Interviewer: The target is the flagellar basal body rod protein FlgB from Alphaproteobacteria: MDPVSSAVLAKALDGLSRRMEVIASNIANANSPGFRPQQVRFEEALRLAAEQDAAAIAAVPIRVESAPATMGGEVRMDLEVLSASQTAGRYSAMLGLLGRELELSRIAVNGGQS

The starting antibody Fv, numbered sequentially along each chain, is: VH: QVQLQQSGADLVRPGASVKLSCTASGFPVKLINIHWVKQRPEQGLEWIGRIFSVTGHIKYAPKFQDKATLTADTSSNTAYLQLSSLTSEDTAVYYCGRGGSLDSWGQGTTLTVSS VL: DIVMTQSQKLMSTSVGDRVSITCKASQIVSNRLAWYQQKPGQSPKPLIYLASTRHTGVPDRFTGSGSGTDFTLTINNVQSDDLADYFCLQYNSLPFTFGAGTKLELK

This is the structural model for those sequences.
């Protein structure tokens, strides 16, 4: 895998993993008085950095921010569950790409007889 | 070895639609911005749009917004450019390119729209 | 849209010469400028990205310079294999835009 693809994959895995953690925290605290839900944003910065190079991609921050205001800032369980499902699906897809890349690299090392 | 292999030349009638393919080797098409470019002798090179599948971002140049549709299929590692309502103005060579600097180009697909 | 202007459409040269091809942007594009070589019937070949960085395998005689709006591709010690069209691309702002090209031919 080329350096840019590897950097995108690594950043996406990090961002999605962090997003899953934040969603789990939102769900766990859904009934806690005063709790304000959070969200993870990284995709727009990743898109822009991916037009440049691997160094730009590595520098993309994975930011945890307050979620947009709702009625009183409450946790919407139905939206958190949907986001969790979507995030898990995307994470699984990225792991599949990583698995394929690792298998291709193992084949290349073995085929090189070195 | 990064390579982009495009579908073969096509001859189509006005009013039809066509779907041009661009298959990547050496990198996953999902993880890289894939750009499409139109080339005509008198009008030069024109950027059509870009797809970044990992985030779902797609952007079109304004003149192609009602003409082109960009998609990608991760299982076949292939990006697609669909052109609709074809006219003689769509006769051109179409390229796919990798990344913002277009550091790898497909070999081009010649599309001829003729009655 | 940012207009990329290559003021010379055709340049005549001799083997061994030094040639400079210019590209001017209508707005600042920082260093997000690339150069390509294209021969008849072939896809463009990348030469330079980030204004001055050569792609792997591109000979040292190809040099990119400039920033902001004014950019130059210099070919030192021109060889017969260098006879082609050369064009620039700005990839700073969408839509990406190309220069119209400069054809390099023998005298």
């Amino acid at each position: 895998m080329d350096p840019v693809s590897s950097a995108v994959l690594a950043k996406a895995l990090d961002g999605l993993s962090r997003r899953m953690e934040v969603i789990a925290s939102n769900i766990a605290n859904a009934n806690s008085p005063g709790f304000r839900p959070q969200q993870v944003r990284f995709e727009e910065a990743l898109r822009l950095a991916a037009e440049q190079d691997a160094a730009a991609i590595a520098a993309v921050p994975i930011r945890v921010e307050s979620a947009p205001a709702t009625m009183g800032g409450e946790v919407r369980m139905d939206l958190e569950v949907l986001s969790a499902s979507q995030t898990a699906g995307r994470y699984s897809a990225m792991l599949g790409l990583l698995g394929r890349e690792l298998e291709l690299s193992r084949i290349a090392v073995n085929g090189g007889q070195s | 070895q990064v390579q982009l292999q495009q579908s073969g030349a096509d001859l189509v009638r006005p009013g039809a639609s066509v779907k041009l393919s661009c298959t990547a080797s050496g990198f996953p098409v999902k993880l890289i911005n894939i750009h499409w470019v139109k080339q005509r002798p008198e009008q030069g090179l024109e950027w059509i749009g870009r797809i970044f599948s990992v985030t779902g971002h797609i952007k079109y140049a304004p003149k192609f917004q009602d003409k082109a549709t960009l998609t990608a299929d991760t299982s076949s590692n292939t990006a697609y450019l669909q052109l609709s309502s074809l006219t003689s103005e769509d006769t051109a060579v179409y390229y796919c390119g990798r990344g913002g600097s277009l550091d790898s180009w497909g070999q081009g697909t010649t599309l001829t729209v003729s009655s | 849209d940012i207009v990329m202007t290559q003021s010379q459409k055709l340049m005549s040269t001799s083997v061994g010469d030094r040639v400079s091809i210019t590209c001017k942007a209508s707005q600042i594009v920082s260093n997000r400028l690339a150069w390509y070589q294209q021969k008849p019937g072939q896809s463009p070949k990348p030469l330079i990205y980030l204004a001055s960085t050569r792609h792997t395998g591109v000979p040292d005689r190809f040099t990119g310079s400039g920033s902001g709006t004014d950019f130059t591709l210099t070919i030192n010690n021109v060889q017969s294999d260098d006879l082609a069209d050369y064009f620039c691309l700005q990839y700073n702002s969408l839509p990406f835009t190309f220069g119209a090209g400069t054809k390099l031919e023998l005298k």

Designer: Every structure and change in binding here is computed rather than measured.

Interviewer: Heavy N33 rests against target E51. Is the N33L candidate predicted to bind less well than the starting parent?

Designer: Yes, far less well, with no reliable pose. Leucine may be too oily to sit beside a charged carboxylate.

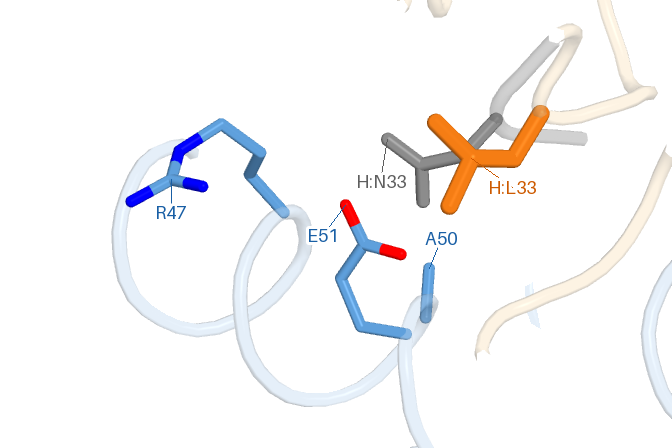
Heavy N33L overlaid on the parent's pose near target R47, A50 and E51, with the old side chain gray, the new orange and target residues blue. Each close-up shows one of several predicted models, with close polar atoms joined by dashes; the discussion ignores those that don't recur across predictions.

Interviewer: Heavy R98 forms a salt bridge with target D2. Does R98S enhance predicted binding?

Designer: No, it sharply reduces it, and the placement becomes uncertain. Serine is short and neutral, so presumably cannot replace that charge pair.

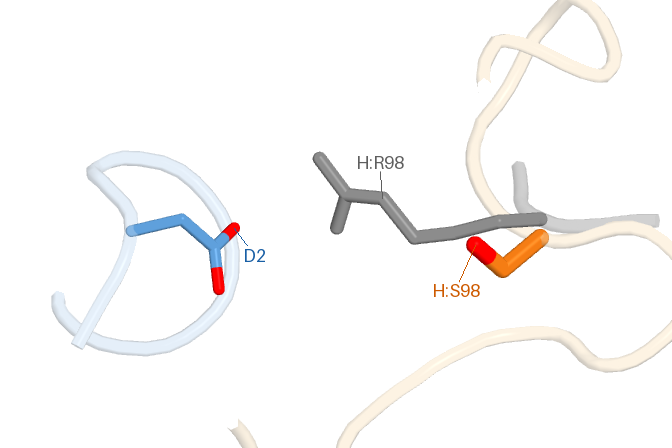
Heavy R98S overlaid near target D2.

Interviewer: Back at heavy N33, beside target E51, is modelled binding better with N33S?

Designer: No, far worse, without a dependable pose. Serine is small and polar, so oiliness cannot be the only problem here.

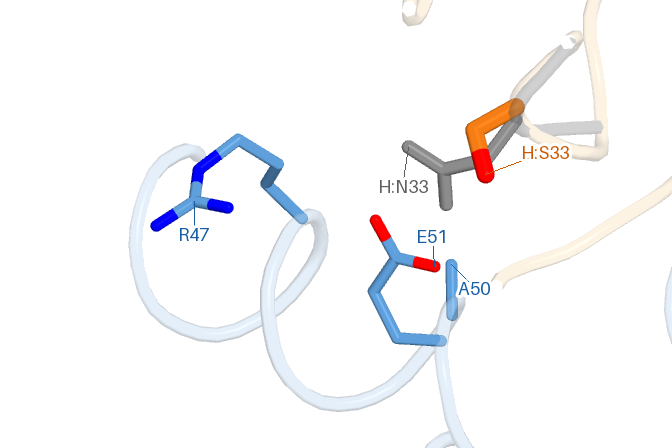
Heavy N33S overlaid near target R47, A50 and E51.

Interviewer: Light R32 lies against target Q52 and hydrogen-bonds to it. Is R32S likely to make the antibody stickier?

Designer: No, likely less sticky, and its position is unclear. Serine probably cannot reach Q52.

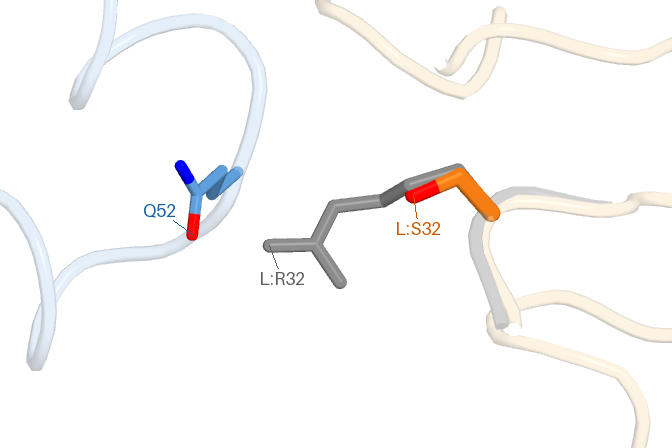
Light R32S overlaid near target Q52.

Interviewer: Heavy F52 packs against target V8, L46, R47 and A50. Would F52I hurt binding?

Designer: Yes, it's predicted to hurt badly, leaving no trustworthy pose. Isoleucine is hydrophobic too, but perhaps only a broad ring spans this patch.

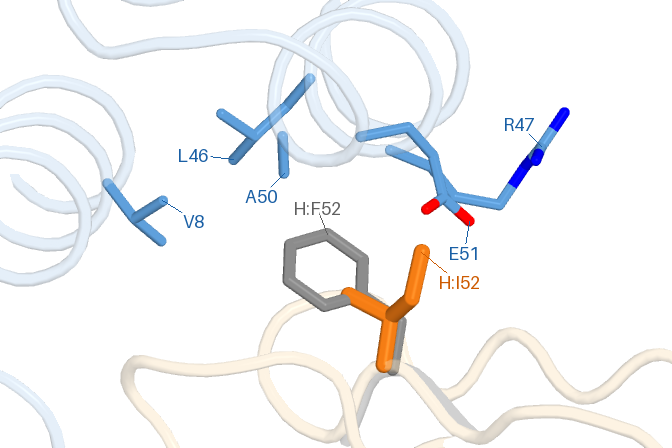
Heavy F52I overlaid near target V8, L46, R47 and A50.

Interviewer: Is N33I, replacing the heavy asparagine against target E51, expected to bind less well than the parent?

Designer: Yes, much less well, with no settled pose. A branched, nonpolar side chain may fit this polar spot poorly.

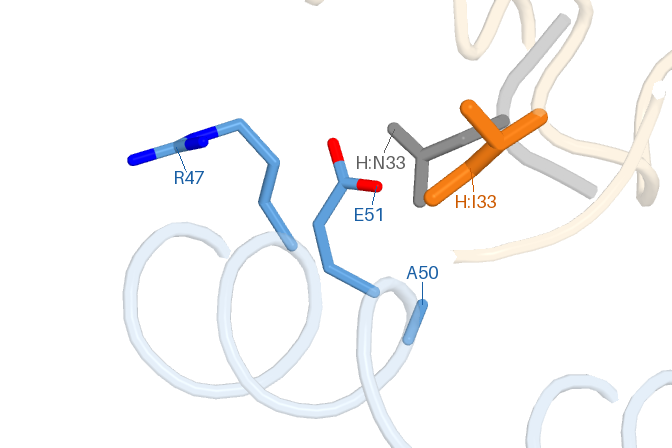
Heavy N33I overlaid near target R47, A50 and E51.

Interviewer: Does heavy N33R, at that same contact with target E51, enhance computed binding?

Designer: No, it greatly reduces it, and no convincing pose emerges. Heavy R50 already pairs with E51, so another arginine might crowd the site.

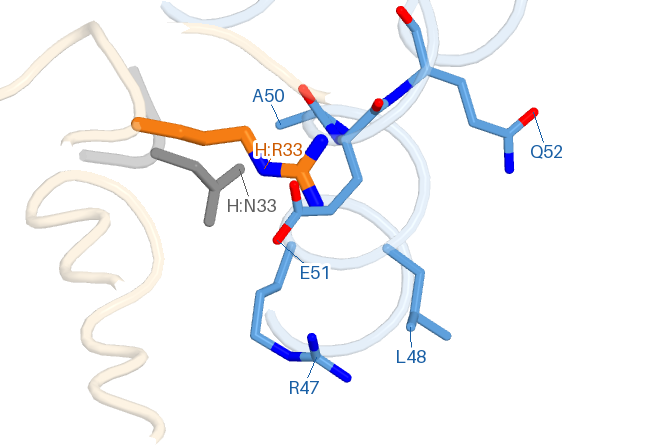
Heavy N33R overlaid near target R47, E51 and Q52.

Interviewer: Heavy F27 only grazes target D2 and S5. Is predicted binding better with F27R?

Designer: No, far worse, with an uncertain pose. Such faint contacts don't explain that; the ring may support the heavy chain's first binding loop.

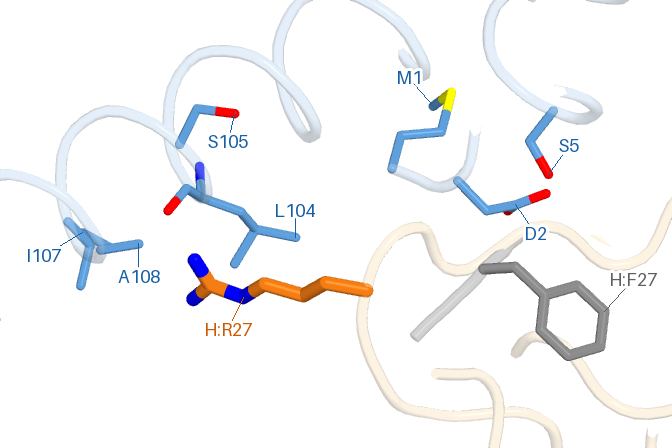
Heavy F27R overlaid near target M1, D2 and S5.

Interviewer: Heavy P28 touches target M1. Is P28F likely to make the antibody stickier?

Designer: Yes, likely stickier, and this becomes the parent. Phenylalanine keeps M1 and reaches target L97 and R100, while heavy V54 gains target V8. The larger ring probably buries more nonpolar surface.

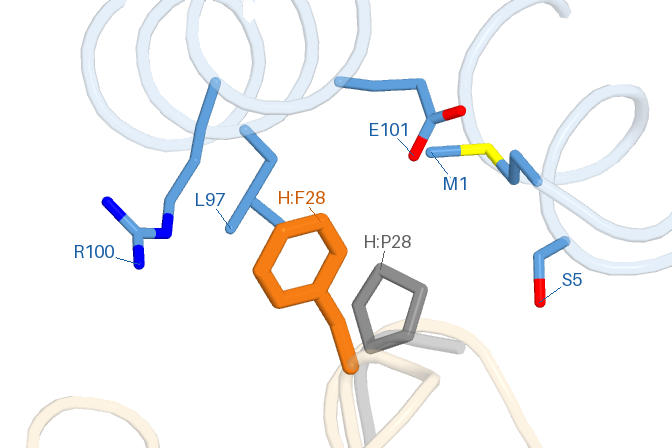
Heavy P28F with target M1, L97 and R100.

Interviewer: Light F96 just brushes target E51. Would F96L hurt?

Designer: No, likely no real effect, so the parent stays. Leucine makes no lasting target contact, and heavy N33, F52 and H57 lose their packing against target E51, V8 and E43, respectively. The ring seems dispensable.

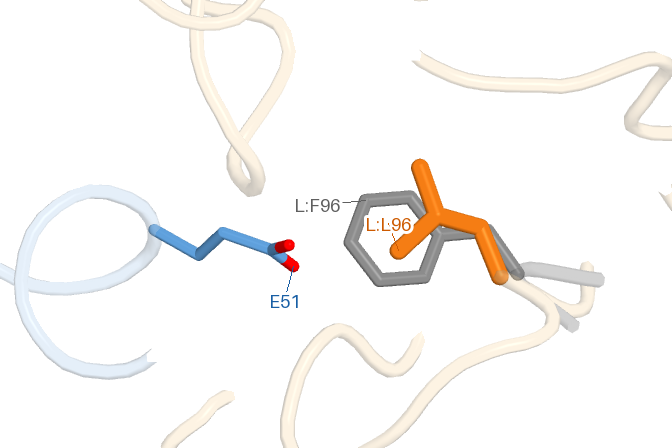
Light F96L with target E51.

Interviewer: Heavy H57 packs against target E43 and R47 and hydrogen-bonds to E44. Is H57E predicted to bind less well than the parent?

Designer: Yes, far less well, with no reliable placement. The two target glutamates may repel another.

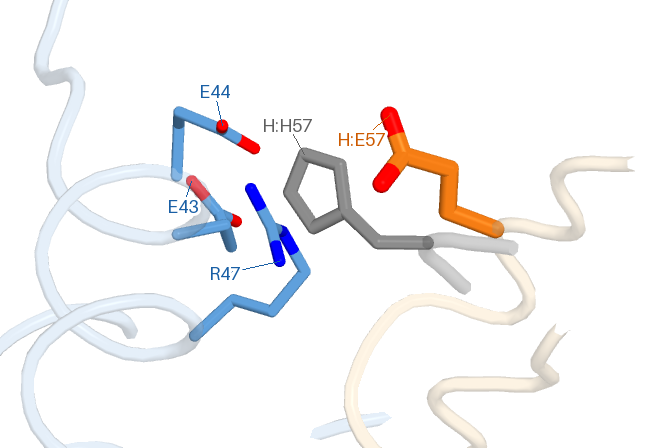
Heavy H57E with target E43, E44 and R47.

Interviewer: Does heavy H57R, replacing those same contacts with target E43, E44 and R47, enhance modelled binding?

Designer: No, it sharply reduces it, again without a clear pose. Arginine could suit the glutamates, but its length or repulsion from target R47 may interfere.

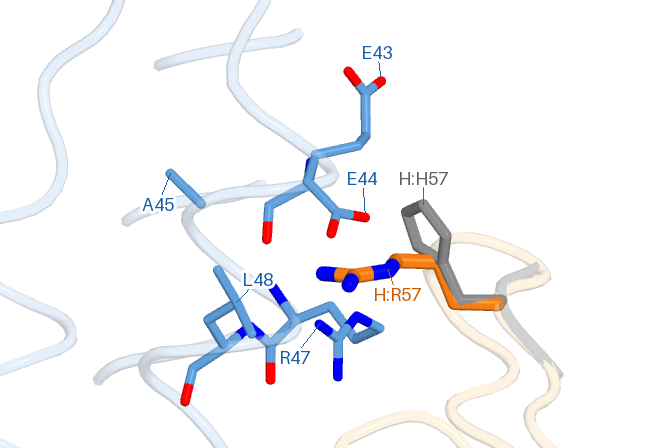
Heavy H57R overlaid near target E43, E44 and R47.

Interviewer: Heavy I32 sits against target V4 and S5. Is predicted binding better with I32Q?

Designer: Yes, far better, making this the parent, with P28F retained. Glutamine trades that packing for hydrogen bonds to target D2 and S5. Its amide apparently satisfies polar groups that isoleucine cannot.

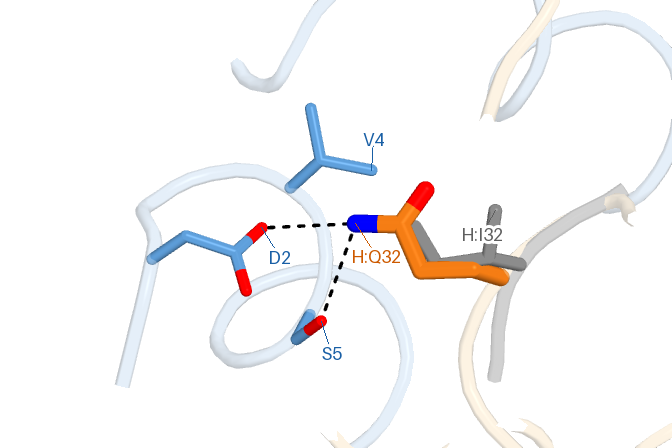
Heavy I32Q with target D2, V4 and S5.

Interviewer: Heavy N33 now hydrogen-bonds to the backbone of target R47, besides touching E51. Is N33G likely to make the antibody stickier?

Designer: No, likely unchanged, so N33 stays. Glycine has no persistent target contact; heavy T55 gains target L46, and heavy H57 loses its packing against E44. The contacts don't explain why glycine is tolerated and serine isn't. The parent differs, and its added interactions may compensate.

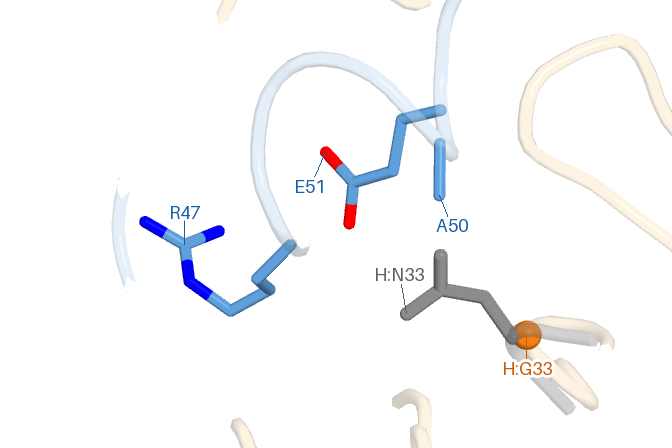
Heavy N33G with target R47, A50 and E51.

Interviewer: Heavy H57 lies against target E43, E44 and R47, hydrogen-bonding to E44. Would H57D hurt?

Designer: Yes, it's predicted to hurt. Aspartate packs against R47 and forms a salt bridge with it, but loses the hydrogen bond and sits near negatively charged E44. That trade seems unfavorable.

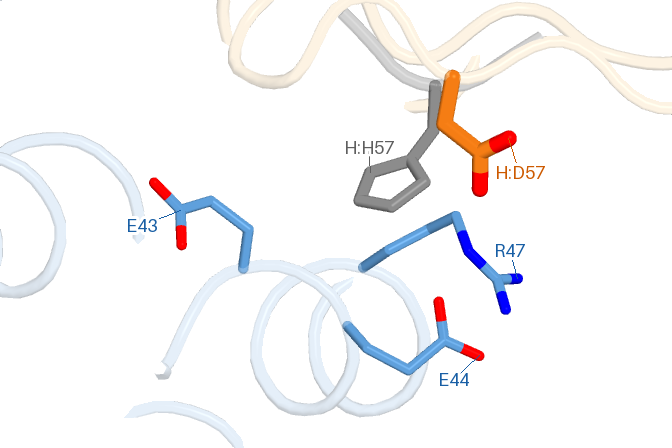
Heavy H57D with target E43, E44 and R47.

Interviewer: Heavy L31 nestles among target M1, S5, V8, L9 and L97. Is L31Q expected to bind less well than the parent?

Designer: Yes, far less well, with no dependable pose. Burying an amide in this mostly hydrophobic pocket is probably costly.

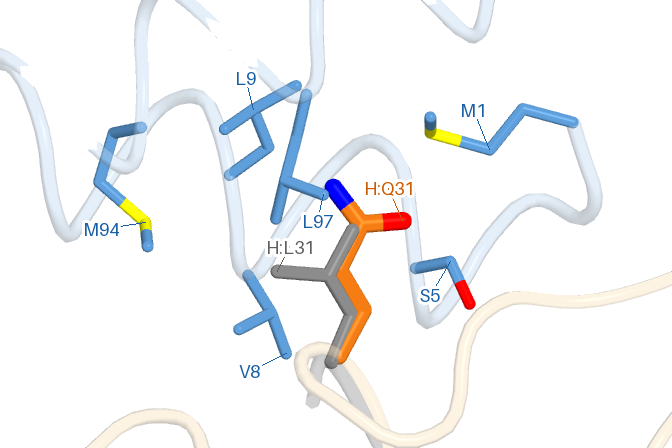
Heavy L31Q overlaid near target M1, S5, V8, L9 and L97.

Interviewer: Does heavy H57N, replacing the histidine against target E43, E44 and R47, enhance predicted binding?

Designer: No, it reduces it. Asparagine keeps only the packing against R47. Since neutral, acidic and basic replacements all fall short, histidine's shape and hydrogen bonding probably matter more than charge alone.

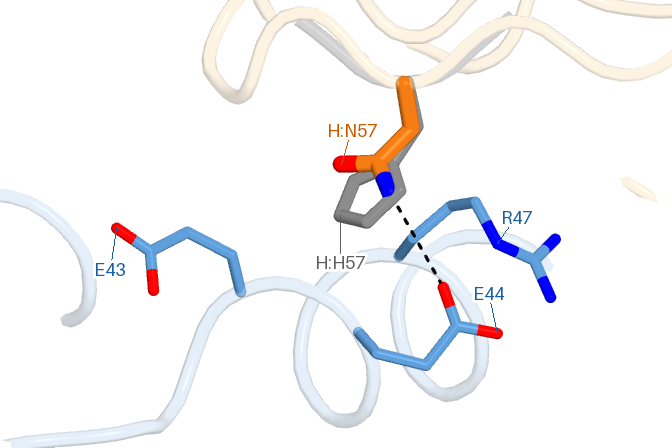
Heavy H57N with target E43, E44 and R47.

Interviewer: Heavy K30 lies along target M94 and L97. Is modelled binding better with K30R?

Designer: No, about the same, so K30 stays. Arginine keeps both contacts, while heavy T55 gains target L46 and heavy N33 loses E51. Either side chain's hydrocarbon stem seems to serve.

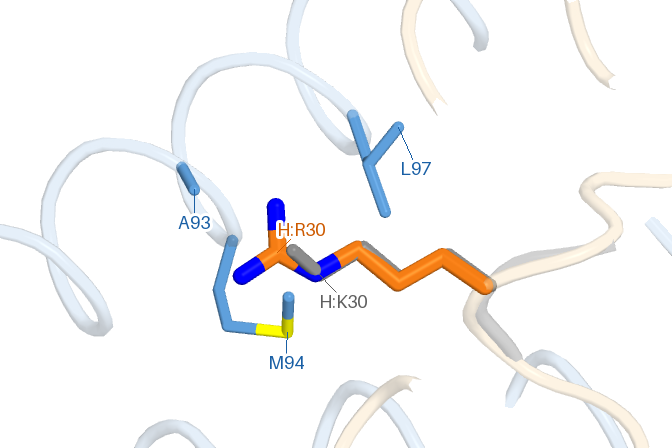
Heavy K30R with target A93, M94 and L97.

Interviewer: Which design is best overall?

Designer: The one carrying heavy P28F and I32Q. It is predicted to bind far better than the start, with moderate confidence in the interface. Its sequence is: VH: QVQLQQSGADLVRPGASVKLSCTASGFFVKLQNIHWVKQRPEQGLEWIGRIFSVTGHIKYAPKFQDKATLTADTSSNTAYLQLSSLTSEDTAVYYCGRGGSLDSWGQGTTLTVSS VL: DIVMTQSQKLMSTSVGDRVSITCKASQIVSNRLAWYQQKPGQSPKPLIYLASTRHTGVPDRFTGSGSGTDFTLTINNVQSDDLADYFCLQYNSLPFTFGAGTKLELK

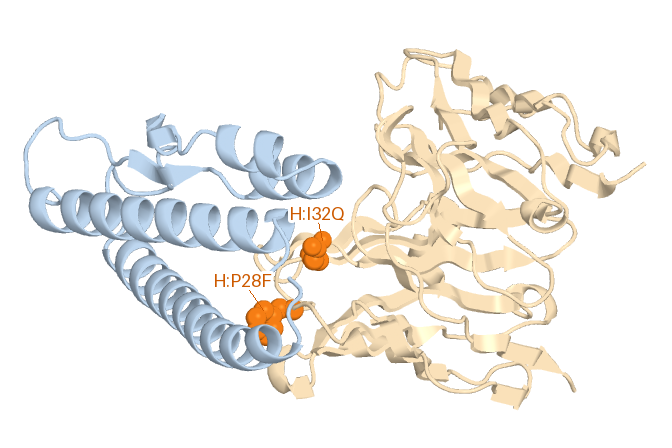
The final complex, target pale blue and antibody pale orange, with the side chains changed by heavy P28F and I32Q as orange spheres.

Interviewer: What does this target want from a binder?

Designer: The predictions favor hydrophobic heavy-chain residues on its nonpolar patches: F28 against target M1, L97 and R100, L31 in the pocket around V8 and L9, and F52 across V8, L46, R47 and A50.

They also favor matched polar partners: heavy Q32 for target D2 and S5, heavy R98 for D2, heavy H57 for E44, and light R32 for Q52. Heavy H35, R50 and the G100 backbone hold target E51, though no candidate tests them.

Heavy position 30 accepts lysine or arginine, light 96 tolerates leucine, and heavy 33 suits asparagine, or glycine in the improved parent. The predictions argue against other side chains tried at heavy 33, shortening heavy R98 or light R32, removing the rings at heavy 27, 52 or 57, and putting a polar residue at heavy 31.